# Mutating an antibody Fv against a plasmid stabilization protein

The target was a plasmid stabilization system protein from Pseudomonadota. Its site was a mostly helical surface where arginines and a lysine lay beside a hydrophobic patch.

Target: MAKIGFSPKSRQDLLDIGDYIAKDNRANARRFVAKLMEQCQRIGNAPMGYVSRDDLAQGLRMAALERYVIFFRVIDNTVRIERVLHGARNLPAILERDGEDSAD

Starting antibody Fv: VH: EVQLQQSGPGLVKPSQTLSLTCAISGDPINKLLLDWNWIRQSPSRGLEWLGRTYEMLSFFNDYAVSVKSRITINPDTSKNQFSLQLNSVTPEDTAVYYCARENIGGDDDDDDGGIDVWGQGTMVTVSS VL: QAVVTQPASVSGSPGQSITISCTGTSSDVGRLNYVSWYQQHPGKAPKLIIYEVSKRASGISYRFSGSKSGNTASLTISGLQAEDEANYYCSSDDSGMSFGGGTKVTVL

Structure prediction before any mutation:
């Protein structure tokens, strides 16, 4: 099983998701963030079984939970969670900005 | 089999800091979907929630508005315990203090929710 | 913080049913979220009875039931027994936890 790590942006994504849901229901926010983290752990069981999204960024793979998309890369024997984003957002634009930030 | 064991002094002078510790056995303090609470009880105010600490990627604290300026709750993963510090106490802070585990539970989880494990209680008197 | 209120006391005879109310305040802060109920006998720590409005905690008698309508949660104790004489507290957890003032149940 591959180890799971969270990028700084993915950590902030999870906190932002939690804060958004907590406006209405704190316990549901806690439960949903836990579901996202559990899905991230399941990626570690078979990371190469998830769809490639090289069209969005080199080496990128994707998993989903409900309306959210989990983007990750496999680096050695480690899964790095890159972003956790609502599927309705402009994902290509967000990921393009991530690439520009890293290049700077 | 989760147990909470409280320790700390039962007498504190006015203007000083009240300090209590809650040792946890049976669960790690950083287990997901658990909140670790401090609650106090007095005849005049009944049960009063003071605050909690919990882990979600890192430890967070929520404090009751009434004590937010004076309270600190510190988790300690290495000792598997959490503490309460309440600064600038007055006789109105006299109460029985409890630490307590709150189980949030998941949609697919059969575990109980709510505050399901309580410490034994510590009577703290604030007096000269 | 949400504010919740309870009646100071409720009484009933053995075998009867009683209901304890827990009412939140206005819509800005008084929403009842994740209502729980606790029983406390003298000298003891509170004991969880009901969580998430209507779910019984493990080991709790089916005589205890919870419900919610509008801005009021209710705890009902059917088949009232002497050992049910205790203080009962509701709680609501919104952006922080609030306890009601407690209700003393007397078994006549």
């Amino acid at each position: 099983m591959a180890k799971i790590g969270f990028s700084p942006k993915s950590r902030q994504d999870l906190l932002d998701i939690g804060d958004y849901i907590a406006k209405d229901n704190r316990a549901n926010a806690r439960r949903f963030v836990a579901k996202l983290m559990e899905q991230c752990q399941r990626i570690g069981n078979a990371p190469m079984g998830y769809v490639s999204r090289d069209d969005l960024a080199q080496g990128l793979r994707m998993a989903a939970l409900e309306r959210y998309v989990i983007f990750f890369r496999v680096i050695d024997n480690t899964v790095r969670i890159e972003r956790v984003l609502h599927g309705a957002r402009n994902l290509p634009a967000i990921l393009e900005r991530d690439g520009e930030d890293s290049a700077d | 089999e989760v147990q909470l064991q409280q320790s700390g002094p039962g007498l504190v002078k006015p203007s000083q800091t009240l300090s209590l510790t809650c040792a946890i056995s049976g669960d790690p303090i950083n287990k997901l979907l658990l909140d670790w609470n401090w609650i106090r009880q007095s005849p005049s105010r009944g049960l009063e929630w003071l605050g909690r600490t919990y882990e979600m990627l890192s430890f967070f604290n929520d404090y009751a508005v009434s004590v937010k300026s004076r309270i600190t709750i510190n988790p300690d993963t290495s000792k598997n315990q959490f503490s309460l510090q309440l600064n600038s106490v007055t006789p109105e802070d006299t109460a029985v203090y409890y630490c307590a585990r709150e189980n949030i539970g998941g949609d697919d989880d059969d575990d109980d929710g709510g505050i399901d494990v309580w410490g034994q209680g510590t009577m703290v008197t604030v007096s000269s | 913080q949400a504010v919740v209120t309870q009646p100071a006391s409720v009484s009933g005879s053995p075998g009867q049913s009683i209901t304890i109310s827990c009412t939140g305040t206005s819509s800005d802060v008084g929403r009842l979220n994740y209502v729980s109920w606790y029983q406390q006998h003298p000298g003891k720590a509170p004991k969880l009875i009901i969580y998430e409005v209507s779910k019984r905690a493990s080991g709790i008698s089916y005589r205890f039931s919870g419900s919610k309508s509008g801005n009021t949660a209710s705890l009902t104790i059917s088949g009232l027994q002497a050992e049910d004489e205790a203080n009962y507290y509701c709680s609501s957890d919104d952006s922080g936890m609030s306890f009601g003032g407690g209700t003393k149940v007397t078994v006549l």

All structures and binding outcomes here were predictions, with no affinity measurements behind them. Residues were numbered sequentially along each chain, not by an antibody scheme. Each mutant was built on and compared with the baseline, the best design up to that point.

## 1. Heavy-chain D107→W

D107, in CDR-H3, formed a salt bridge with target K35. The calculation strongly disfavored tryptophan, and no reliable binding mode emerged. Trading the charge pair for a bulky ring may have been responsible.

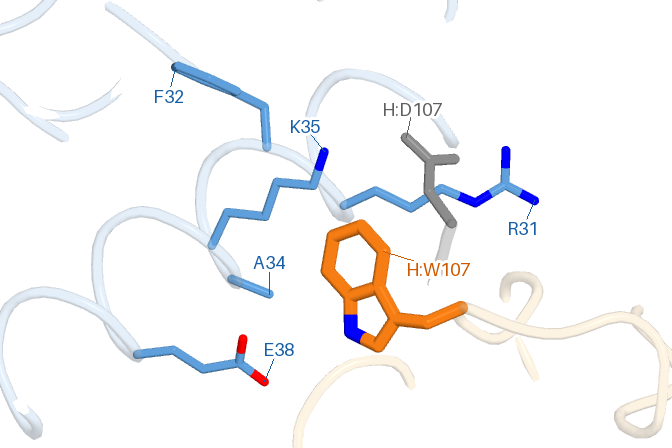
Heavy-chain D107→W near target R31, K35 and E38, with the old side chain gray, the new one orange and target residues blue. In every panel, a dashed line is a polar contact in that particular model; a bond that most other predictions lack is treated as absent in the text.

## 2. Heavy-chain G105→K

The backbone of G105, also in CDR-H3, hydrogen-bonded to target R31. Lysine brought a large predicted loss and left the antibody's placement uncertain. A long, positive side chain was probably a poor neighbor for that arginine.

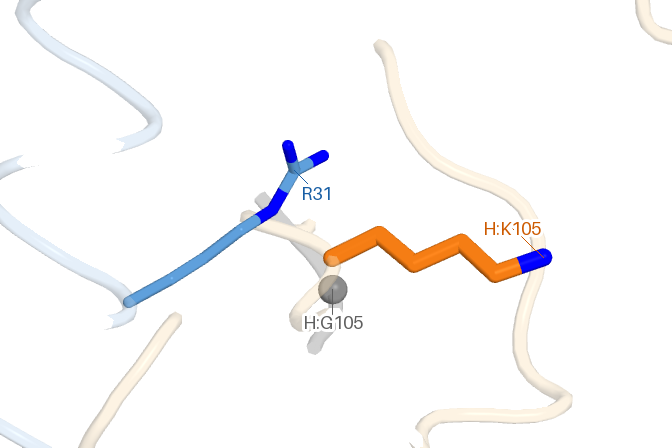
Heavy-chain G105→K overlaid on the baseline pose, beside target R31.

## 3. Heavy-chain I104→L

This CDR-H3 isoleucine rested against target A27 and R30, and its backbone hydrogen-bonded to R31. Leucine was predicted to stabilize the complex and entered the baseline.

It kept the R30 and R31 contacts but left A27, while heavy-chain E102 replaced heavy-chain D62 in a salt bridge with target R26. Moving the side-chain branch away from the backbone may have let the loop settle better.

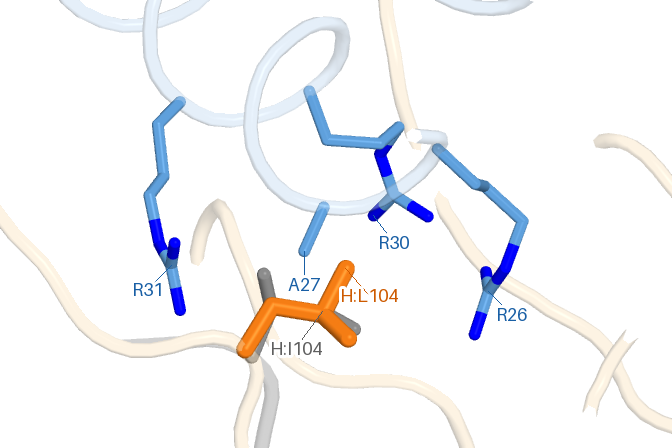
Heavy-chain I104→L with target R26, A27, R30 and R31.

## 4. Heavy-chain L32→Y and light-chain D93→E

L32 in CDR-H1 touched target A34, and D93 in CDR-L3 paired with target R26. Together the mutations were predicted to destabilize the complex severely. No dependable structure resulted, so neither the cause nor each mutation's share could be identified.

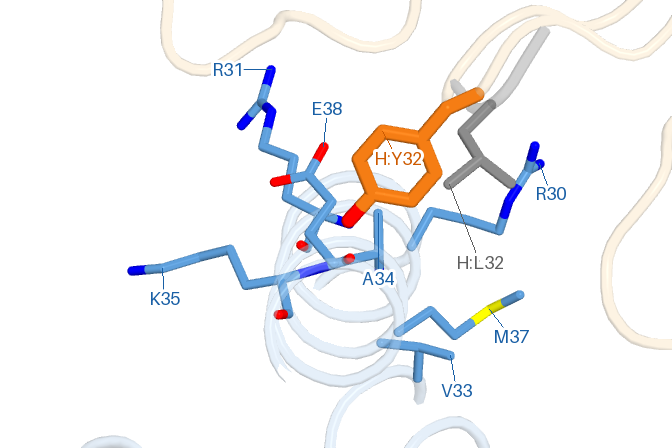
Heavy-chain L32→Y overlaid on the baseline pose, near target A34, M37 and E38.

## 5. Heavy-chain L33→F

L33, in CDR-H1, lay against target R30, R31 and A34. The predicted loss with phenylalanine was large, and the complex could not be modelled with confidence. A rigid ring may have fitted this stretch of helix less well than leucine.

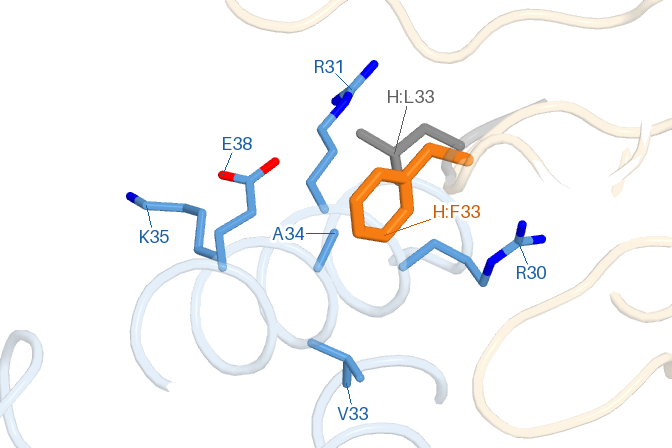
Heavy-chain L33→F overlaid on the baseline pose, facing target R30, R31 and A34.

## 6. Heavy-chain L33→Y and E55→Y

L33 contacted target R30, R31 and A34, whereas E55 in CDR-H2 only grazed R30. The calculation disfavored the pair.

Y33 kept R31 and A34 and hydrogen-bonded to target E38, but lost R30; Y55 merely brushed R30 and M37. An aromatic ring at 33 was again a plausible liability, though Y55 could have contributed.

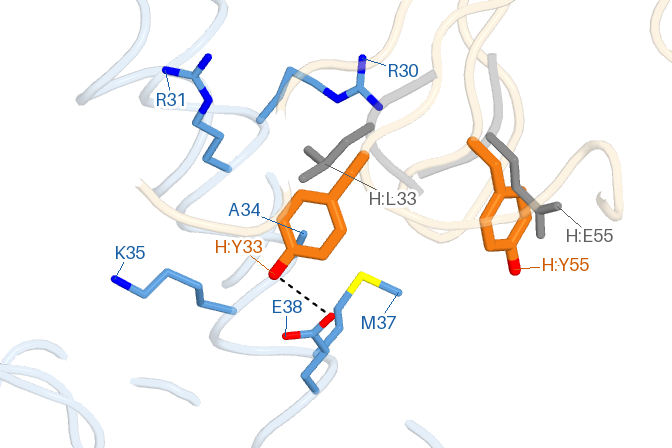
Heavy-chain L33→Y and E55→Y near target R30, R31, A34, M37 and E38.

## 7. Heavy-chain L33→R, L34→Y and Y54→S

All three residues met target R30: L33 along with R31 and A34, L34 only marginally, and Y54 by packing from CDR-H2. A large predicted loss followed, with no trustworthy binding mode. Added positive charge near the arginines or removal of the Y54 ring could have mattered, but the effects were inseparable.

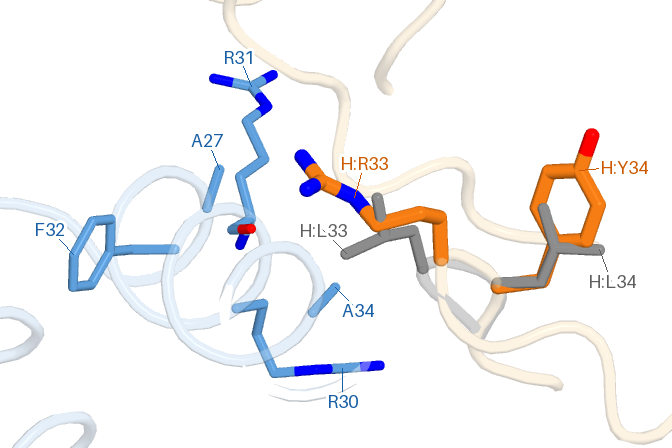
Heavy-chain L33→R and L34→Y overlaid on the baseline pose, near target R30, R31 and A34.

## 8. Heavy-chain G105→T

In this baseline, G105 made only slight contact with target R31. Threonine left predicted binding essentially unchanged and was not retained. It touched R31 just as lightly, suggesting room for a small neutral side chain but little to gain from one.

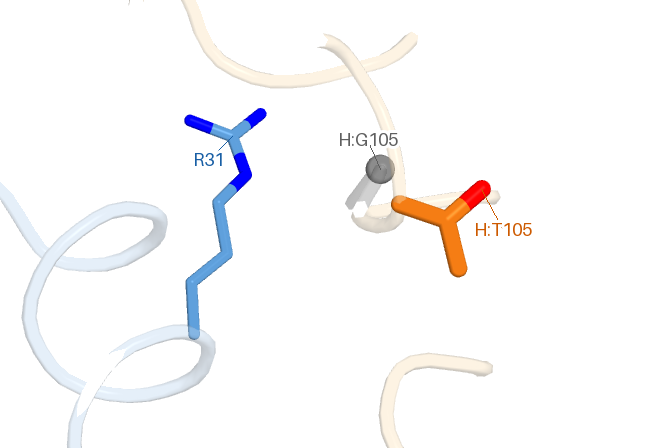
Heavy-chain G105→T beside target R31.

## 9. Heavy-chain L33→I and R52→L

L33 sat against target R30, R31 and A34; R52 in CDR-H2 leaned on target R26 despite their like charges. This mutant was heavily disfavored by the calculation and had no well-defined placement. Any relief from repulsion was apparently outweighed, perhaps by poorer packing at either position.

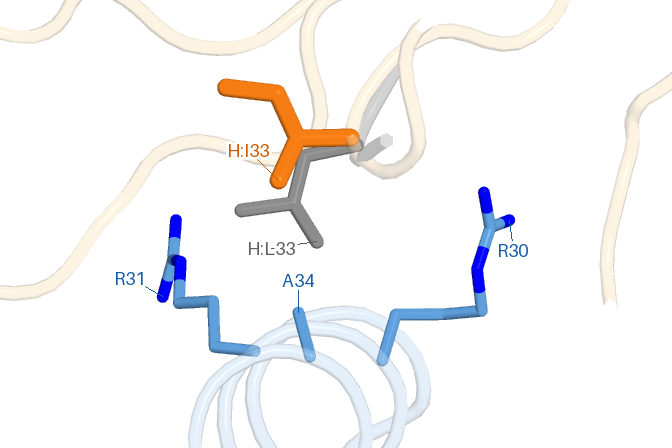
Heavy-chain L33→I overlaid on the baseline pose, with target R30, R31 and A34.

## 10. Heavy-chain G105→R and D107→T

G105 skimmed target R31, and D107 now lay near the like-charged target E38. The result was a large predicted loss, without a credible model of the complex. Both mutations made CDR-H3 less negative, which probably suited the basic site poorly.

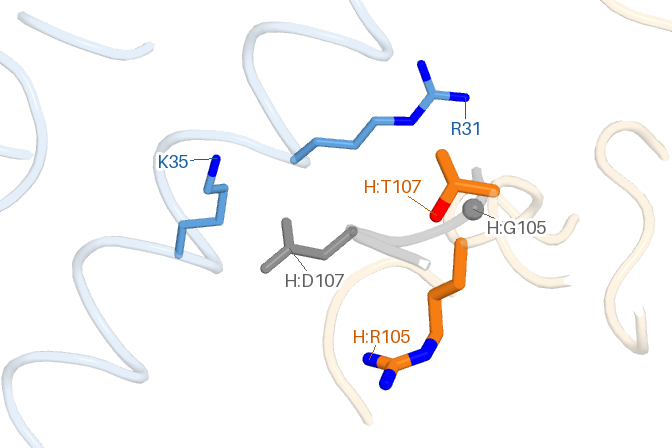
Heavy-chain G105→R and D107→T overlaid on the baseline pose, near target R31 and K35.

## 11. Heavy-chain L57→I and L104→Y, light-chain E52→W

L57 in CDR-H2 nestled among target R11, L14, L15 and M37, with a backbone hydrogen bond to R11. L104 touched target R30 and R31, and E52 in CDR-L2 formed a salt bridge with R31.

The combination was predicted to destabilize the complex greatly, and its geometry remained unresolved. Altering two packing residues while removing a charge pair left several possible causes.

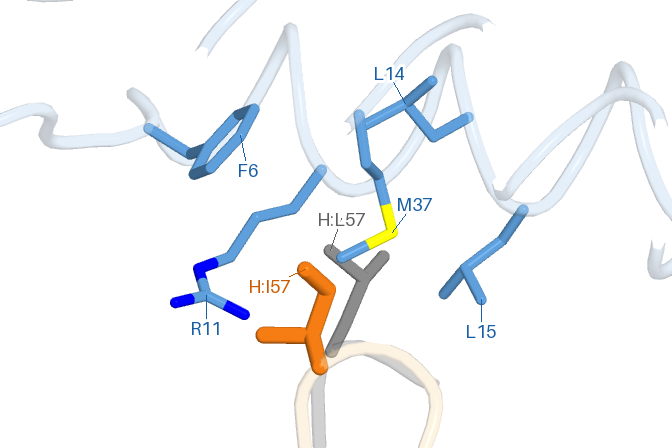
Heavy-chain L57→I overlaid on the baseline pose, among target F6, R11, L14, L15 and M37.

## 12. Heavy-chain D35→E and M56→R, light-chain D93→E

D35 in CDR-H1 formed salt bridges with target R26 and R30, M56 in CDR-H2 touched target V33, and D93 paired with R26. The calculation favored this mutant, which became the baseline.

The antibody shifted on the target. Both new glutamates paired with R30, and E93 also rested on A27. R56 hydrogen-bonded to the R30 backbone and stretched across V33, A34 and M37. Heavy-chain L33 left R30 and R31, heavy-chain L32 reached E38, and heavy-chain R52 moved from R26 to R30. The longer acids and the arginine's mix of packing and hydrogen bonding may have supported this arrangement, but none could be credited alone.

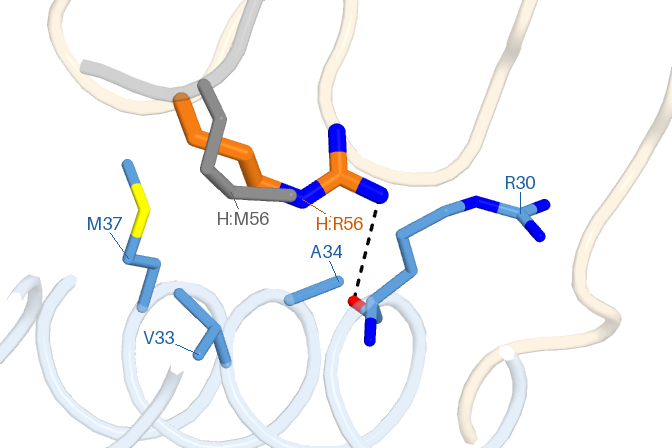
Heavy-chain M56→R with target R30, V33, A34 and M37.

## 13. Heavy-chain L33→F and light-chain S95→F

L33 now touched target A34, and S95 in CDR-L3 touched target R26. The two phenylalanines produced a predicted loss.

The antibody adopted a different pose, with F33 on target Q12 and L15, and F95 on target K3 and I4. One or both rings may have been incompatible with the previous arrangement.

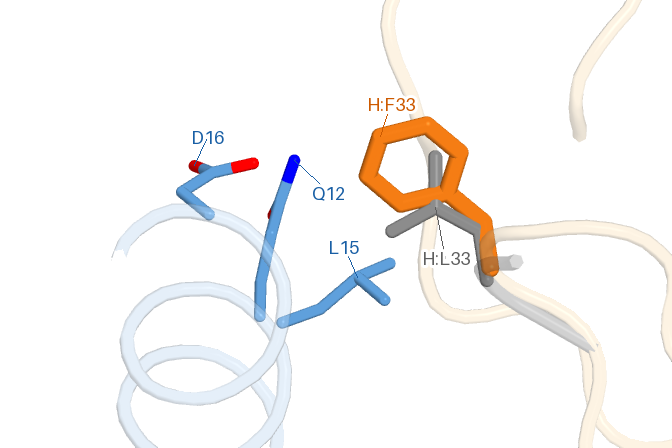
Heavy-chain L33→F near target Q12, L15 and D16, with the baseline antibody overlaid on the new pose.

## 14. Heavy-chain L32→Y

L32 lay against target A34, M37 and E38. Tyrosine gave a predicted gain and was carried forward.

Its ring covered M37 and reached target Q41. Heavy-chain L33 picked up target K35 and E38, and heavy-chain E35 added packing against R30. A broad ring with a polar tip plausibly suited this partly polar edge. The same mutation had been part of disfavored mutant 4, so the shifted pose or the other intervening changes likely mattered.

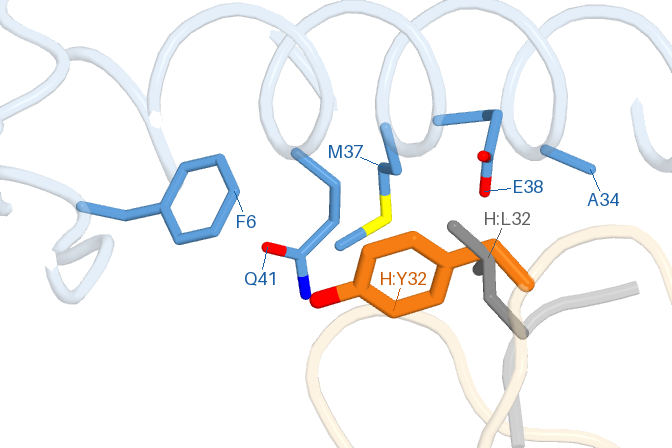
Heavy-chain L32→Y with target A34, M37, E38 and Q41.

## 15. Heavy-chain Y32→M

Y32 rested on target M37 and Q41. Methionine was predicted to destabilize the complex.

Like the earlier leucine, it touched M37 and E38 but not Q41, supporting a role for the ring's reach. A new backbone hydrogen bond between light-chain D94 and target A27 evidently did not compensate.

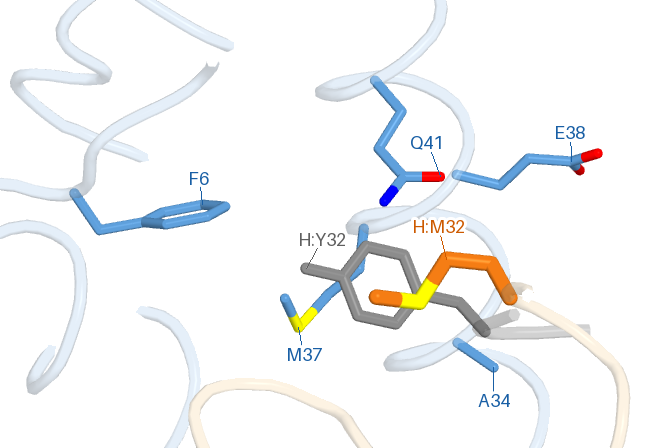
Heavy-chain Y32→M with target M37, E38 and Q41.

## 16. Heavy-chain Y32→R and D107→F, light-chain R31→Y

Y32 contacted target M37 and Q41, D107 paired with target K35, and light-chain R31 in CDR-L1 brushed target D24 and N25. The calculation strongly disfavored the trio.

R32 kept M37 and hydrogen-bonded to Q41, F107 lay against target E38, Q39, R42 and L65, and Y31 found no lasting contact. Losing the acid at 107 or the ring at 32 may have cost more than these contacts returned.

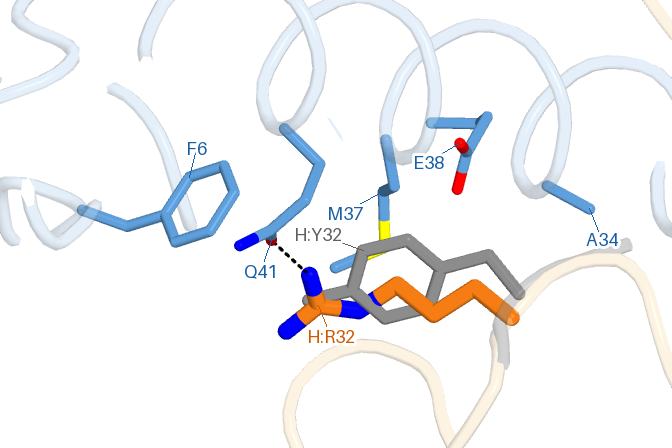
Heavy-chain Y32→R with target M37, E38 and Q41.

## 17. Heavy-chain E55→L and light-chain R31→L

E55 had no persistent target contact, and light-chain R31 only skirted target D24 and N25. The two leucines yielded a predicted gain and joined the baseline.

Neither engaged the target steadily, although the backbone hydrogen bond between light-chain D94 and target A27 appeared. That bond had also formed in disfavored mutant 15, so the contacts did not explain the gain.

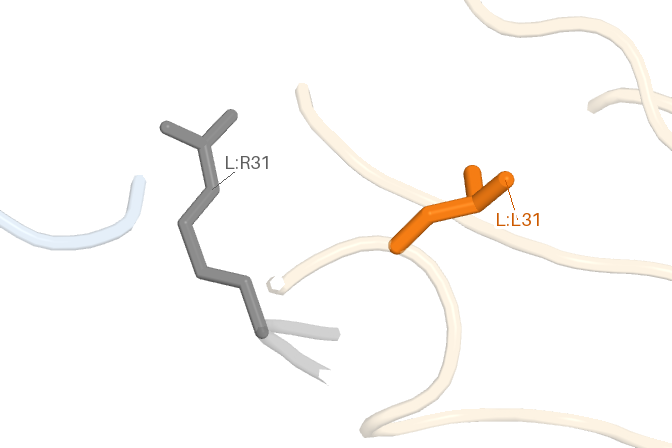
Light-chain R31→L, with the baseline antibody overlaid on the new pose and no target residue near enough to draw.

## What the predictions favored

Mutant 17 was the best design overall, with a confidently modelled interface and a large predicted gain over the start. It carried heavy-chain L32→Y, D35→E, E55→L, M56→R and I104→L, plus light-chain R31→L and D93→E.

Final antibody Fv: VH: EVQLQQSGPGLVKPSQTLSLTCAISGDPINKYLLEWNWIRQSPSRGLEWLGRTYLRLSFFNDYAVSVKSRITINPDTSKNQFSLQLNSVTPEDTAVYYCARENLGGDDDDDDGGIDVWGQGTMVTVSS VL: QAVVTQPASVSGSPGQSITISCTGTSSDVGLLNYVSWYQQHPGKAPKLIIYEVSKRASGISYRFSGSKSGNTASLTISGLQAEDEANYYCSSEDSGMSFGGGTKVTVL

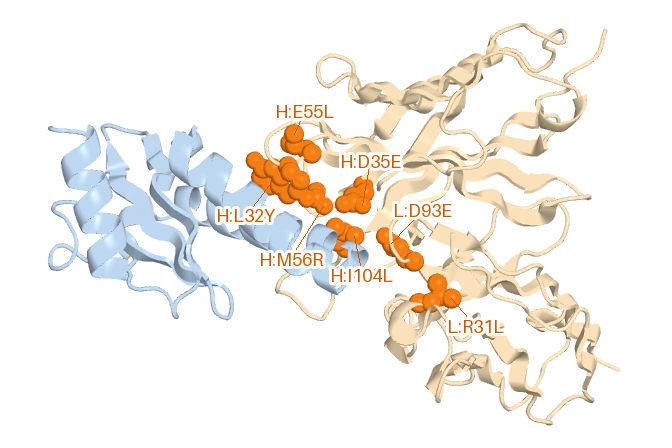
The final complex, with the target pale blue, the antibody pale orange and side chains that differ from the start as orange spheres.

The predictions favored acids facing the target's arginines. Heavy-chain E35 paired with R30, heavy-chain E102 and light-chain E93 with R30 and R31, and heavy-chain D107 with R42. Heavy-chain L104 and Y54 lay against R31 and R30, respectively, while light-chain Y34 hydrogen-bonded to target N28. Positive charge was not excluded: heavy-chain R52 and R56 both sat near R30, with R56 bonding to its backbone.

Along the hydrophobic patch, the favored design placed heavy-chain L57 against target F6, R11, L14 and M37, and heavy-chain L33 against A34, K35 and E38. In the final pose, heavy-chain 32 did best with a tyrosine spanning target M37 and Q41.

The clearest things to avoid, by these predictions, were phenylalanine at heavy-chain 33, lysine at 105, where small neutral residues sufficed, and tryptophan at 107. Every mutant that replaced heavy-chain L33 or D107 was disfavored, though most carried other mutations too.